Target, the cellulose synthase operon protein YhjQ from Caulobacteraceae (possibly one domain of it): MVLVVVSSPKGGVGKTTLVANLAVALRRRGRQVTAVDFDSQNALRFLLAPNHEGDLGVARCTARGLPWSAALVSGVDGVRVAPYGEASTAERLRMKDLLVEETLAESLAGLARSPDEIVIADTTPGEGRMQERLEALADLKLIVLLADAGSMALVPTYREGLMLRPISERPDTFGILNQVDPRRRLSRDIADFIAAHAPERFIGVVHYDEALAESAARGEPVVGAAPGSVAALDIDTIAGRLDRLTSPGSY

Starting design, a 66-residue minibinder: MTEAERQEMREKLLRIIREVYEIYGDEKVEYYLDLVENGDLSSDELTDVFIDLLIWITENVDKAKN

The predicted pose of the binder on its target:
Amino acid sequence: MVLVVVSSPKGGVGKTTLVANLAVALRRRGRQVTAVDFDSQNALRFLLAPNHEGDLGVARCTARGLPWSAALVSGVDGVRVAPYGEASTAERLRMKDLLVEETLAESLAGLARSPDEIVIADTTPGEGRMQERLEALADLKLIVLLADAGSMALVPTYREGLMLRPISERPDTFGILNQVDPRRRLSRDIADFIAAHAPERFIGVVHYDEALAESAARGEPVVGAAPGSVAALDIDTIAGRLDRLTSPGSY
Amino acid sequence: MTEAERQEMREKLLRIIREVYEIYGDEKVEYYLDLVENGDLSSDELTDVFIDLLIWITENVDKAKN
């Protein structure tokens, strides 16, 4: 398998929506794709498997000693989904205790149908030993970042000691700049800086587009619901780059 | 990278940090401003500050003065 881990410093930045859309876009490019939800909000299933009503997911499977394949659901456009699932506080804590690096690696590998299958992992924002273990196993890491201040709502998770060195030591880590609004000077200046001075540190940008929010509210990936939209085209461009980076013999 | 190109990169990053400071007014953004303004940072270090700033913006999206 090729493990792609998607993270963000904070919730509410559109990470889960991007994971769902990238999974569908890669599938439409002919890749075998499994999306795995490590976020206890259990939200990935609403975009990729909206008609699925089961409670089983990776959290409960882990807590009960079941293979994660027992939680797999057929999703949109042939994407397979391993949801986070319903889980008690005790089950979530048991998952964290049991998923040491070797067990986590075995569980993830058990989802893949072939050596070139993309397993894309949606993570809990901003922290955790689980995040560190996933990143240690990842073939590629994607960090979803914003170019401008939004409005409202969550107390940010601050990671003390975030320094220049950890970012510079992550050559397999790429940014996705999300919600780029060319009407805002800061958003333009950030995007221009990336293009001029750090193009290799970013896999792409996704412009602000109401089509993305509207499709997400309907439980649909925008790449299917509005394939000609700016956001869908941006996501398809990123998926093309992911396809090249994850293809056998490319490296 | 030439010294002139590095200085252009530095000036662009300073403009971005100042824009962020006008929106947020936070001590962490002021720290970034001081680091780039008074430090002799390489192009790799300037890139790392830029990415760290983007992480900070993402974490603090709800703290804008507006």
């Amino acid at each position: 398998m090729v493990l792609v881990v998607v993270s963000s410093p904070k919730g509410g930045v559109g990470k889960t929506t991007l994971v769902a859309n990238l999974a569908v876009a890669l599938r439409r490019r002919g890749r075998q794709v499994t999306a795995v939800d490590f976020d206890s909000q259990n939200a990935l299933r609403f975009l990729l498997a909206p008609n699925h009503e089961g409670d089983l997911g990776v959290a409960r499977c882990t807590a009960r000693g079941l293979p994660w394949s027992a939680a797999l659901v057929s999703g949109v456009d042939g994407v397979r989904v391993a949801p986070y699932g319903e889980a008690s506080t005790a089950e979530r804590l048991r998952m964290k205790d049991l998923l040491v690096e070797e067990t986590l690696a075995e569980s993830l590998a058990g989802l893949a149908r072939s050596p070139d299958e993309i397993v894309i992992a949606d993570t809990t924002p901003g922290e955790g030993r689980m995040q560190e273990r996933l990143e240690a196993l990842a073939d590629l890491k994607l960090i979803v970042l914003l170019a401008d201040a939004g409005s409202m709502a969550l107390v940010p998770t601050y990671r003390e000691g975030l320094m220049l060195r950890p970012i510079s030591e992550r050559p397999d880590t790429f940014g996705i700049l999300n919600q780029v609004d060319p009407r805002r000077r800061l958003s333009r200046d950030i995007a221009d800086f990336i293009a001029a001075h750090a193009p290799e540190r970013f896999i792409g940008v996704v412009h602000y587009d109401e089509a993305l929010a509207e499709s997400a509210a309907r439980g649909e990936p925008v790449v299917g619901a509005a394939p000609g939209s700016v956001a869908a085209l941006d996501i398809d461009t990123i998926a093309g780059r992911l396809d090249r980076l994850t293809s056998p013999g490319s490296y | 990278m030439t010294e002139a190109e590095r200085q252009e990169m530095r000036e662009k990053l300073l403009r971005i940090i100042r824009e962020v400071y006008e929106i947020y007014g936070d001590e962490k953004v002021e720290y970034y401003l001081d680091l780039v303004e008074n430090g002799d940072l390489s192009s790799d270090e300037l890139t790392d500050v830029f990415i760290d700033l983007l992480i900070w913006i993402t974490e603090n999206v709800d703290k804008a003065k507006n």

The site is largely hydrophobic, with charges around its rim. The binder's first helix lies against target Leu186, Ile190, Phe193 and His197, beside the charged Arg185 and Asp189. Its third helix runs from target Arg201 and Phe202 past Leu145 to Pro9, and its tail meets the target loop around Ala149 and Met152. All structures and binding effects here are predictions, and none is an experimental result.

The first variant, I57M, ranks about level with the starting design. In the binder's third helix, Ile57 only grazes target Leu146, Asp148 and Ile190, while methionine settles against Ile190. One modest hydrophobic contact seems to add little, so the start remains the incumbent, the best design so far.

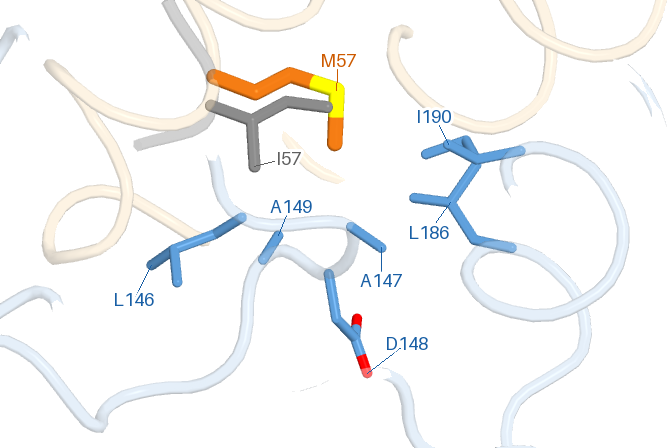
I57M near target Leu146, Asp148 and Ile190, with the old side chain gray, the new one orange and target residues blue. Dashes in these pictures mark polar contacts in a single prediction; the text counts only contacts that most of the models share.

I55Y is predicted to be tolerated, with no real gain. Binder Ile55, in the same helix, rests on target Pro9 and Leu145. Tyrosine keeps both and reaches Ile143, Met163 and Ile167. There is evidently room for a ring, though the extra contacts do not improve the ranking, and isoleucine stays.

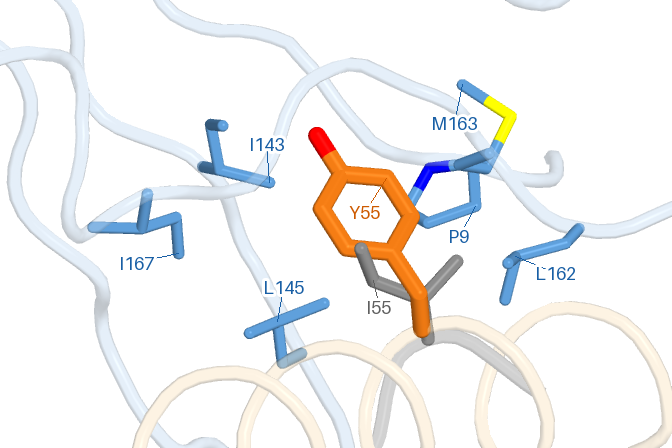
I55Y with target Pro9, Ile143, Leu145, Met163 and Ile167.

M9A+V61Y is computed to be favorable and becomes the incumbent. In the first helix, Ala9 touches target Phe193 and His197 just as methionine did. In the tail, Tyr61 keeps valine's contacts with target Leu146 and Ala149, trades Gly150 for Lys10 and Met152, and hydrogen bonds to the Ala153 backbone. Binder Glu8 and Glu59 also pick up contacts. A large polar ring plausibly suits this loop, but the credit cannot be divided between the two changes.

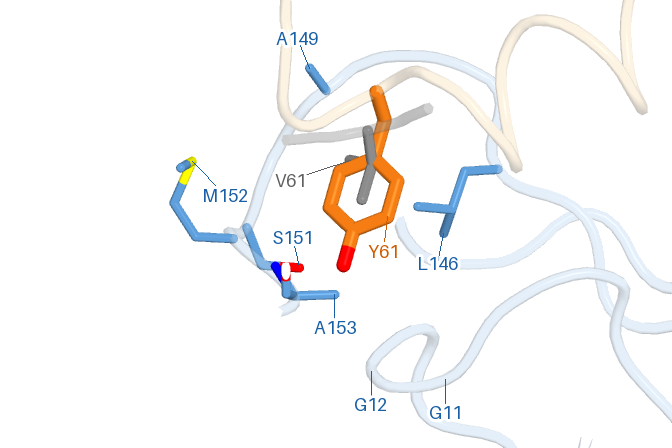
V61Y with target Leu146, Ala149, Met152 and Ala153.

With T58I, the design ranks lower. Thr58, in the binder's third helix, lies against target Pro9 and Leu145 and hydrogen bonds to the Leu146 backbone. Isoleucine keeps that packing and adds Lys10, but the bond disappears and several other binder contacts slip. The hydroxyl probably matters because even a greasy surface has backbone groups that need partners.

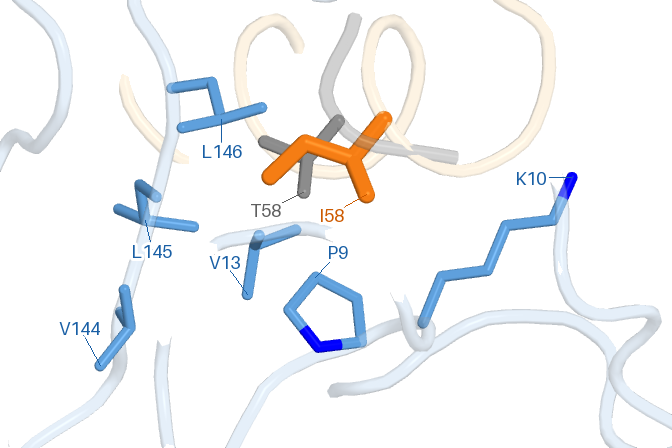
T58I with target Pro9, Lys10, Leu145 and Leu146.

Y24W is expected to help, and it is carried forward. In the loop after the binder's first helix, Tyr24 only brushes target Ala149, whereas tryptophan packs against it. Binder Glu19, Ile57 and Tyr61 gain contacts too, suggesting that the broader ring closes a gap and improves the overall seating.

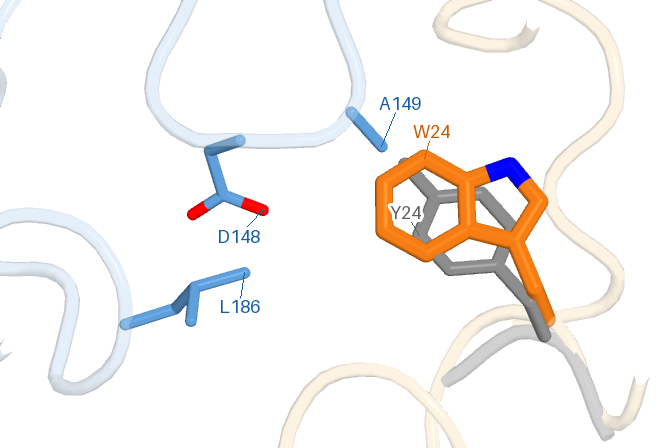
Y24W with target Asp148, Ala149 and Leu186.

I55M+I57F is predicted to be severely damaging. Binder Met55 extends from target Pro9 to Ile143, Leu145 and Leu162, and Phe57 spreads from Asp148 to Ala149, Met152 and Leu186. Elsewhere, binder Trp24 and Ala64 gain contacts while Ala9, Glu19 and Tyr61 lose some. The added bulk may disturb the fit, but the contacts do not explain so large a drop or show which change causes it.

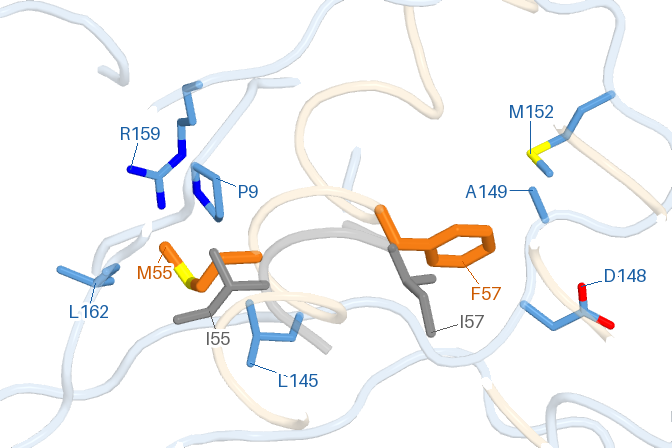
I55M+I57F with target Pro9, Leu145, Asp148, Ala149, Met152 and Leu162.

A64F comes out unfavorable in the calculation. Ala64, in the binder's tail, sits just within reach of target Ala149, and phenylalanine finds no stable partner. Binder Ile57 also loses target Asp148, and Tyr61 loses Val13, so the ring appears to unsettle its neighbors without adding anything.

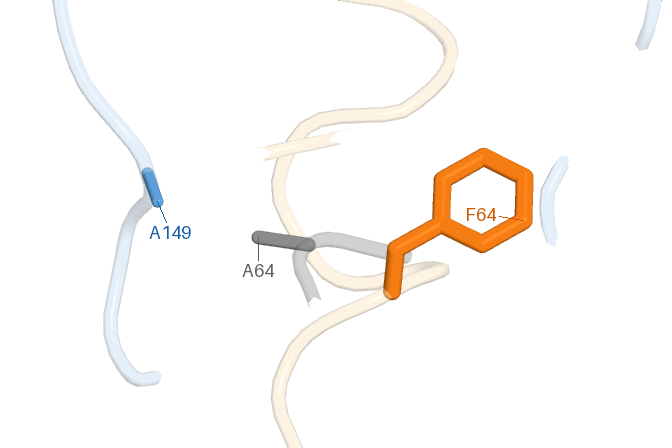
A64F beside target Ala149.

E19S is expected to hurt. Glu19, in the binder's first helix, lies against target Arg185, Leu186 and Asp189 and forms a salt bridge with Arg185. Serine retains only a faint touch on Leu186. It removes a negative charge next to Asp189, but that relief apparently does not repay the lost bridge and packing.

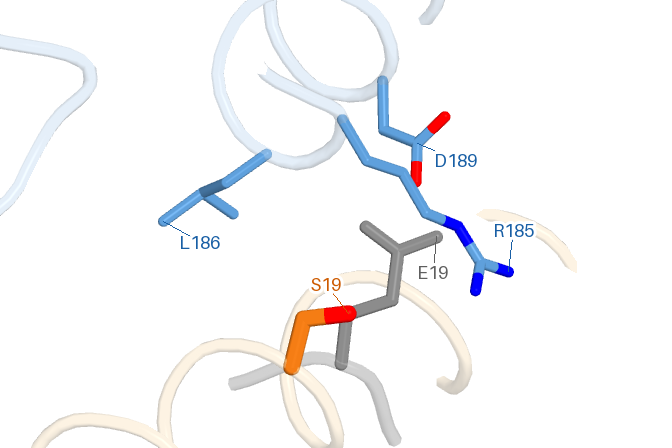
E19S with target Arg185, Leu186 and Asp189.

Reversing the charge with E19R also ranks below the incumbent. Arginine might have paired with target Asp189, but it only rests on Leu186. The bridge to target Arg185 is gone, as is one between binder Lys12 and target Asp192. Arg185 seems to be the neighbor that matters here, so Glu19 stays.

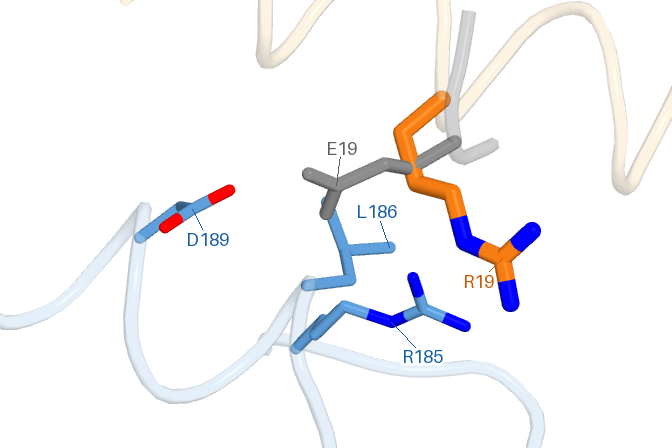
E19R with target Arg185, Leu186 and Asp189.

N60S is predicted to be advantageous, giving a new incumbent. At the end of the binder's third helix, Asn60 has no lasting target contact. Serine packs against target Met152, and its backbone hydrogen bonds to that of Ala153. Binder Trp56 reaches Met152, Glu59 pairs with target Arg159, and Trp24 moves from Ala149 to Ala153, while Ile57 and Tyr61 each give up a contact. The smaller residue may let the target loop sit closer.

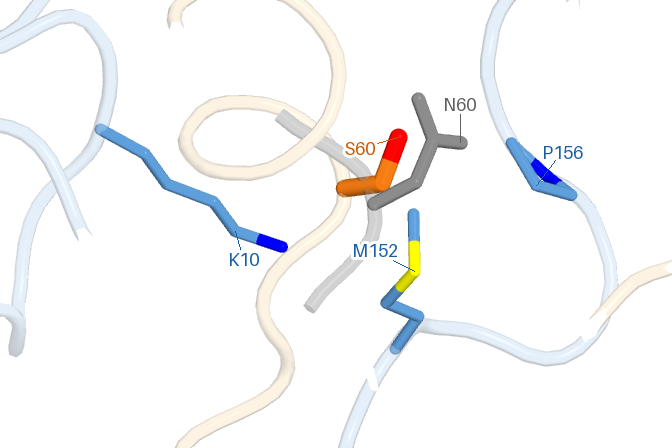
N60S with target Lys10, Met152 and Pro156.

The pair E19D+I55V ranks lower. Binder Asp19 still bridges to target Arg185, but loses glutamate's packing on Arg185 and Leu186 and its hydrogen bond to the Leu186 backbone. Binder Val55 keeps target Pro9 and loses Ile143. Both side chains are one carbon shorter, so lost reach is a reasonable explanation, though either change could be responsible.

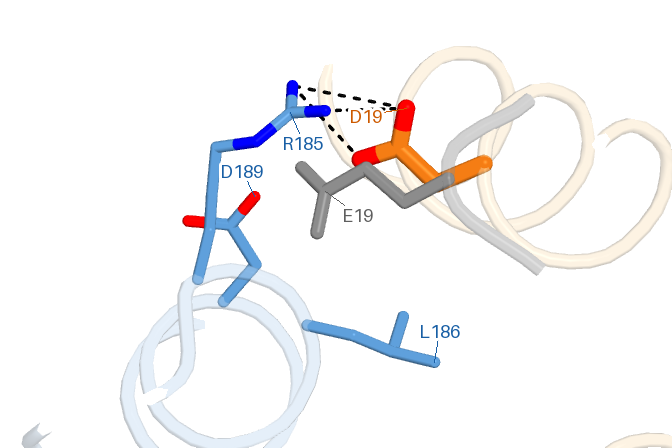
E19D with target Arg185, Leu186 and Asp189.

I51P is computed to be strongly unfavorable. Binder Ile51 packs against target Ile167 and Arg201, and with proline the complex can no longer be modelled reliably. Proline lacks the amide hydrogen that helical bonding needs, so it probably distorts the third helix as well as removing a hydrophobic contact.

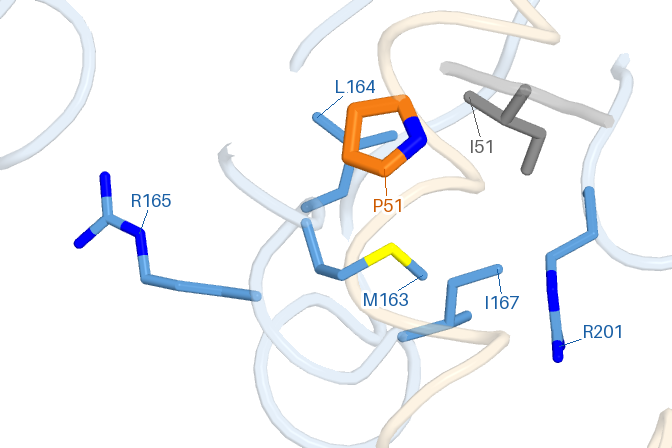
I51P laid onto the earlier design's pose, with target Leu164, Ile167 and Arg201.

R15K+I55F ranks higher, and both changes are kept. Lys15, in the binder's first helix, preserves arginine's salt bridge to target Asp189. Binder Phe55 keeps target Pro9 and exchanges Ile143 for Leu145, Met163 and Leu164. Nearby, binder Asp48 and Asp52 hydrogen bond to the backbones of target Ile167 and Leu164, and Trp56 reaches Met163. The new contacts cluster around the ring, although this variant does not isolate it. Tyrosine was neutral here in the starting design, so its hydroxyl or the surrounding sequence may make a difference.

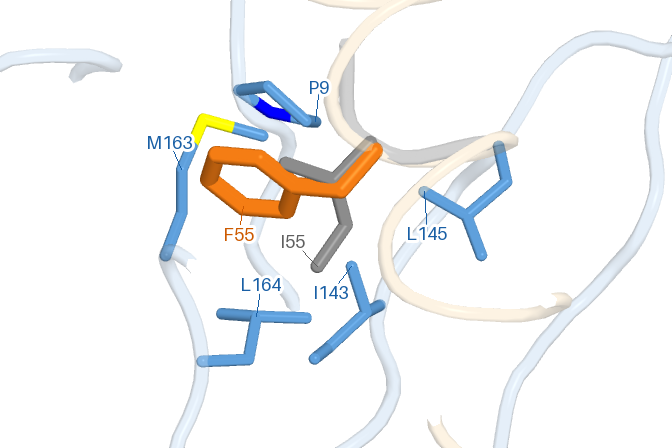
I55F with target Pro9, Ile143, Leu145, Met163 and Leu164.

I16W+K28Y is expected to hurt badly. In the incumbent, binder Ile16 fits against target Asp189, Ile190 and Phe193. Lys28, in the binder's second helix, lies on target Tyr158 and hydrogen bonds to the backbones of Arg159 and Gly161. The variant has no trustworthy binding arrangement, so its contacts cannot be read. Tryptophan may crowd the first site, tyrosine may fail to replace lysine's bonds, or both.

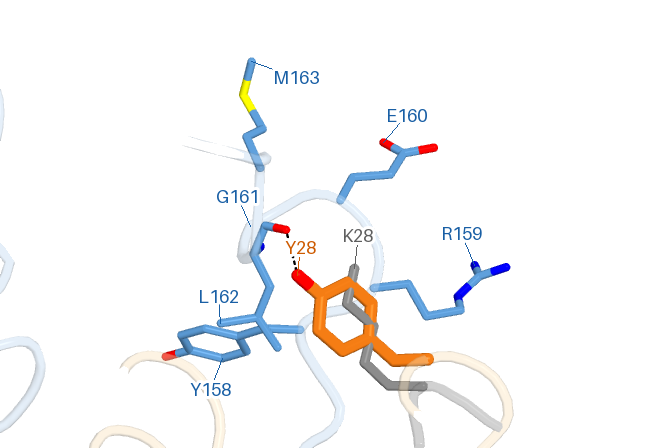
K28Y with target Tyr158, Arg159 and Gly161.

For E22S, the computed effect is unfavorable. Glu22, in the binder's first helix, makes a second salt bridge to target Arg185, while serine makes no steady contact. Binder Lys65 also loses target Ala153. As at position 19, an acid facing this arginine appears worth keeping.

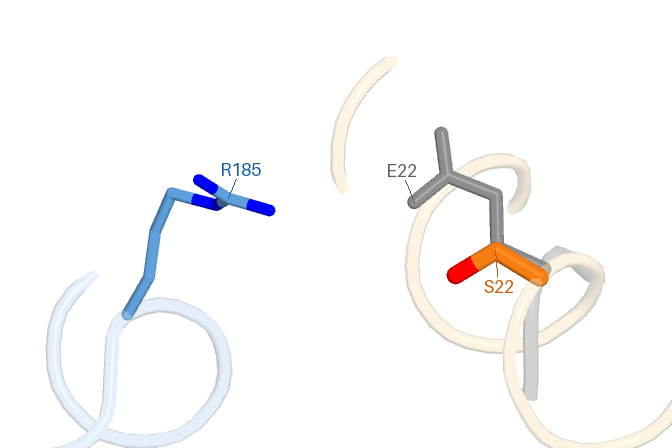
E22S beside target Arg185.

A9M+S60N, which restores two starting residues, ranks far lower. Binder Met9 touches the same target Phe193 and His197 as alanine, while Asn60 loses serine's contact with target Met152. The binder shifts on the target, gaining some contacts but losing others, including Trp24 with Met152 and Glu8 with His197. The earlier N60S result makes position 60 a likely contributor, though methionine may share the cost.

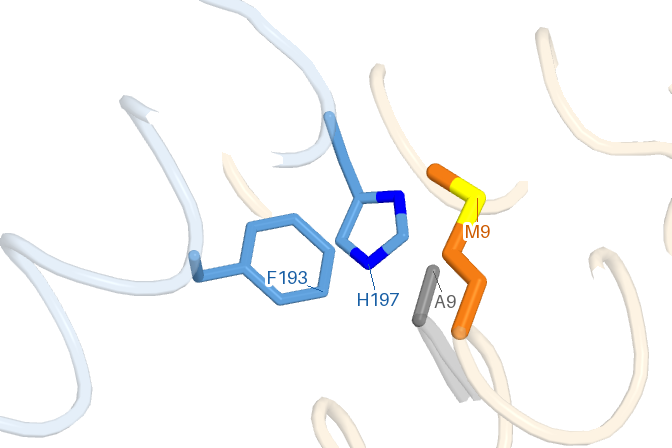
A9M with target Phe193 and His197.

F55N is predicted to be damaging. Asparagine still touches target Pro9 and Leu164 but loses Leu145 and Met163, and the salt bridge from binder Glu59 to target Arg159 breaks. A small polar amide is probably a poor match for this hydrophobic pocket, and Phe55 stays.

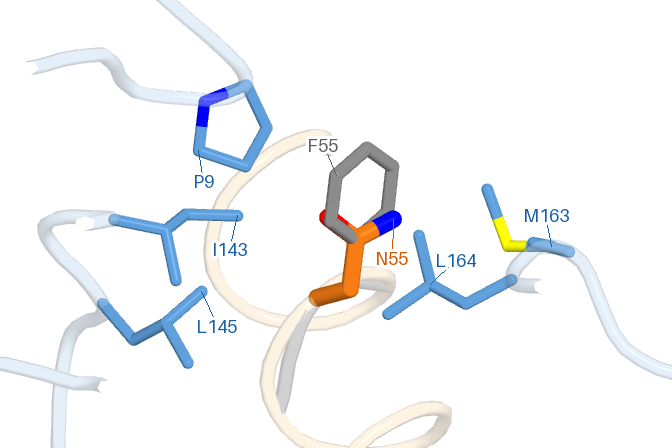
F55N with target Pro9, Leu145, Met163 and Leu164.

The best design overall carries M9A+R15K+Y24W+I55F+N60S+V61Y. It ranks far higher than the start, and its interface is predicted with confidence.

Final sequence: MTEAERQEAREKLLKIIREVYEIWGDEKVEYYLDLVENGDLSSDELTDVFIDLLFWITESYDKAKN

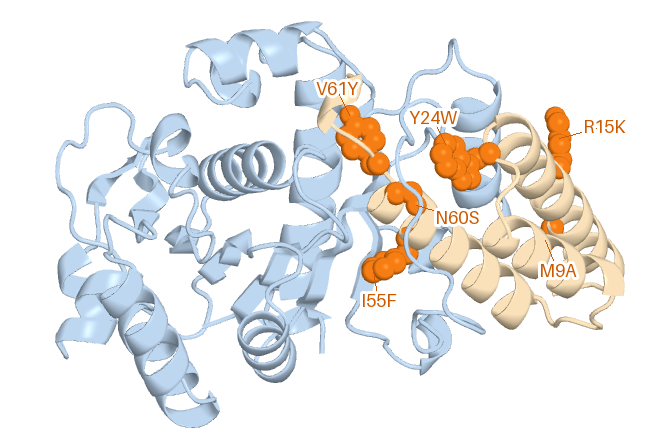
The whole final complex, with the target pale blue, the binder pale orange and side chains that differ from the start as orange spheres.

For this target, the predictions favor a hydrophobic core built on an unbroken third helix. Binder Phe50, Ile51 and Leu54 together cover target Leu145, Ile167, Ile190, Phe193 and Phe202, and Ile16 adds packing from the first helix, although only Ile51 among these is tested alone. Position 55 suits a sizeable hydrophobic side chain, with phenylalanine in the best design, and position 58 favors threonine with its bond to the target backbone.

Around the target loop from Ala149 to Ala153, the predictions favor tryptophan at binder position 24 and a small serine at 60. Tyr61 and Ala9 are supported as a pair. At the rim, the best design places glutamates at 19 and 22 against target Arg185, a positive residue at 15 against Asp189, and Lys28 against the backbone near Arg159.

The predictions argue against proline at binder position 51, asparagine at 55 or 60, isoleucine at 58, phenylalanine at 64, and removing either acid that faces target Arg185. I55M+I57F, I16W+K28Y and E19D+I55V are disfavored as pairs. Extra bulk and extra contacts do not reliably raise the ranking, so each side chain has to suit the patch it faces.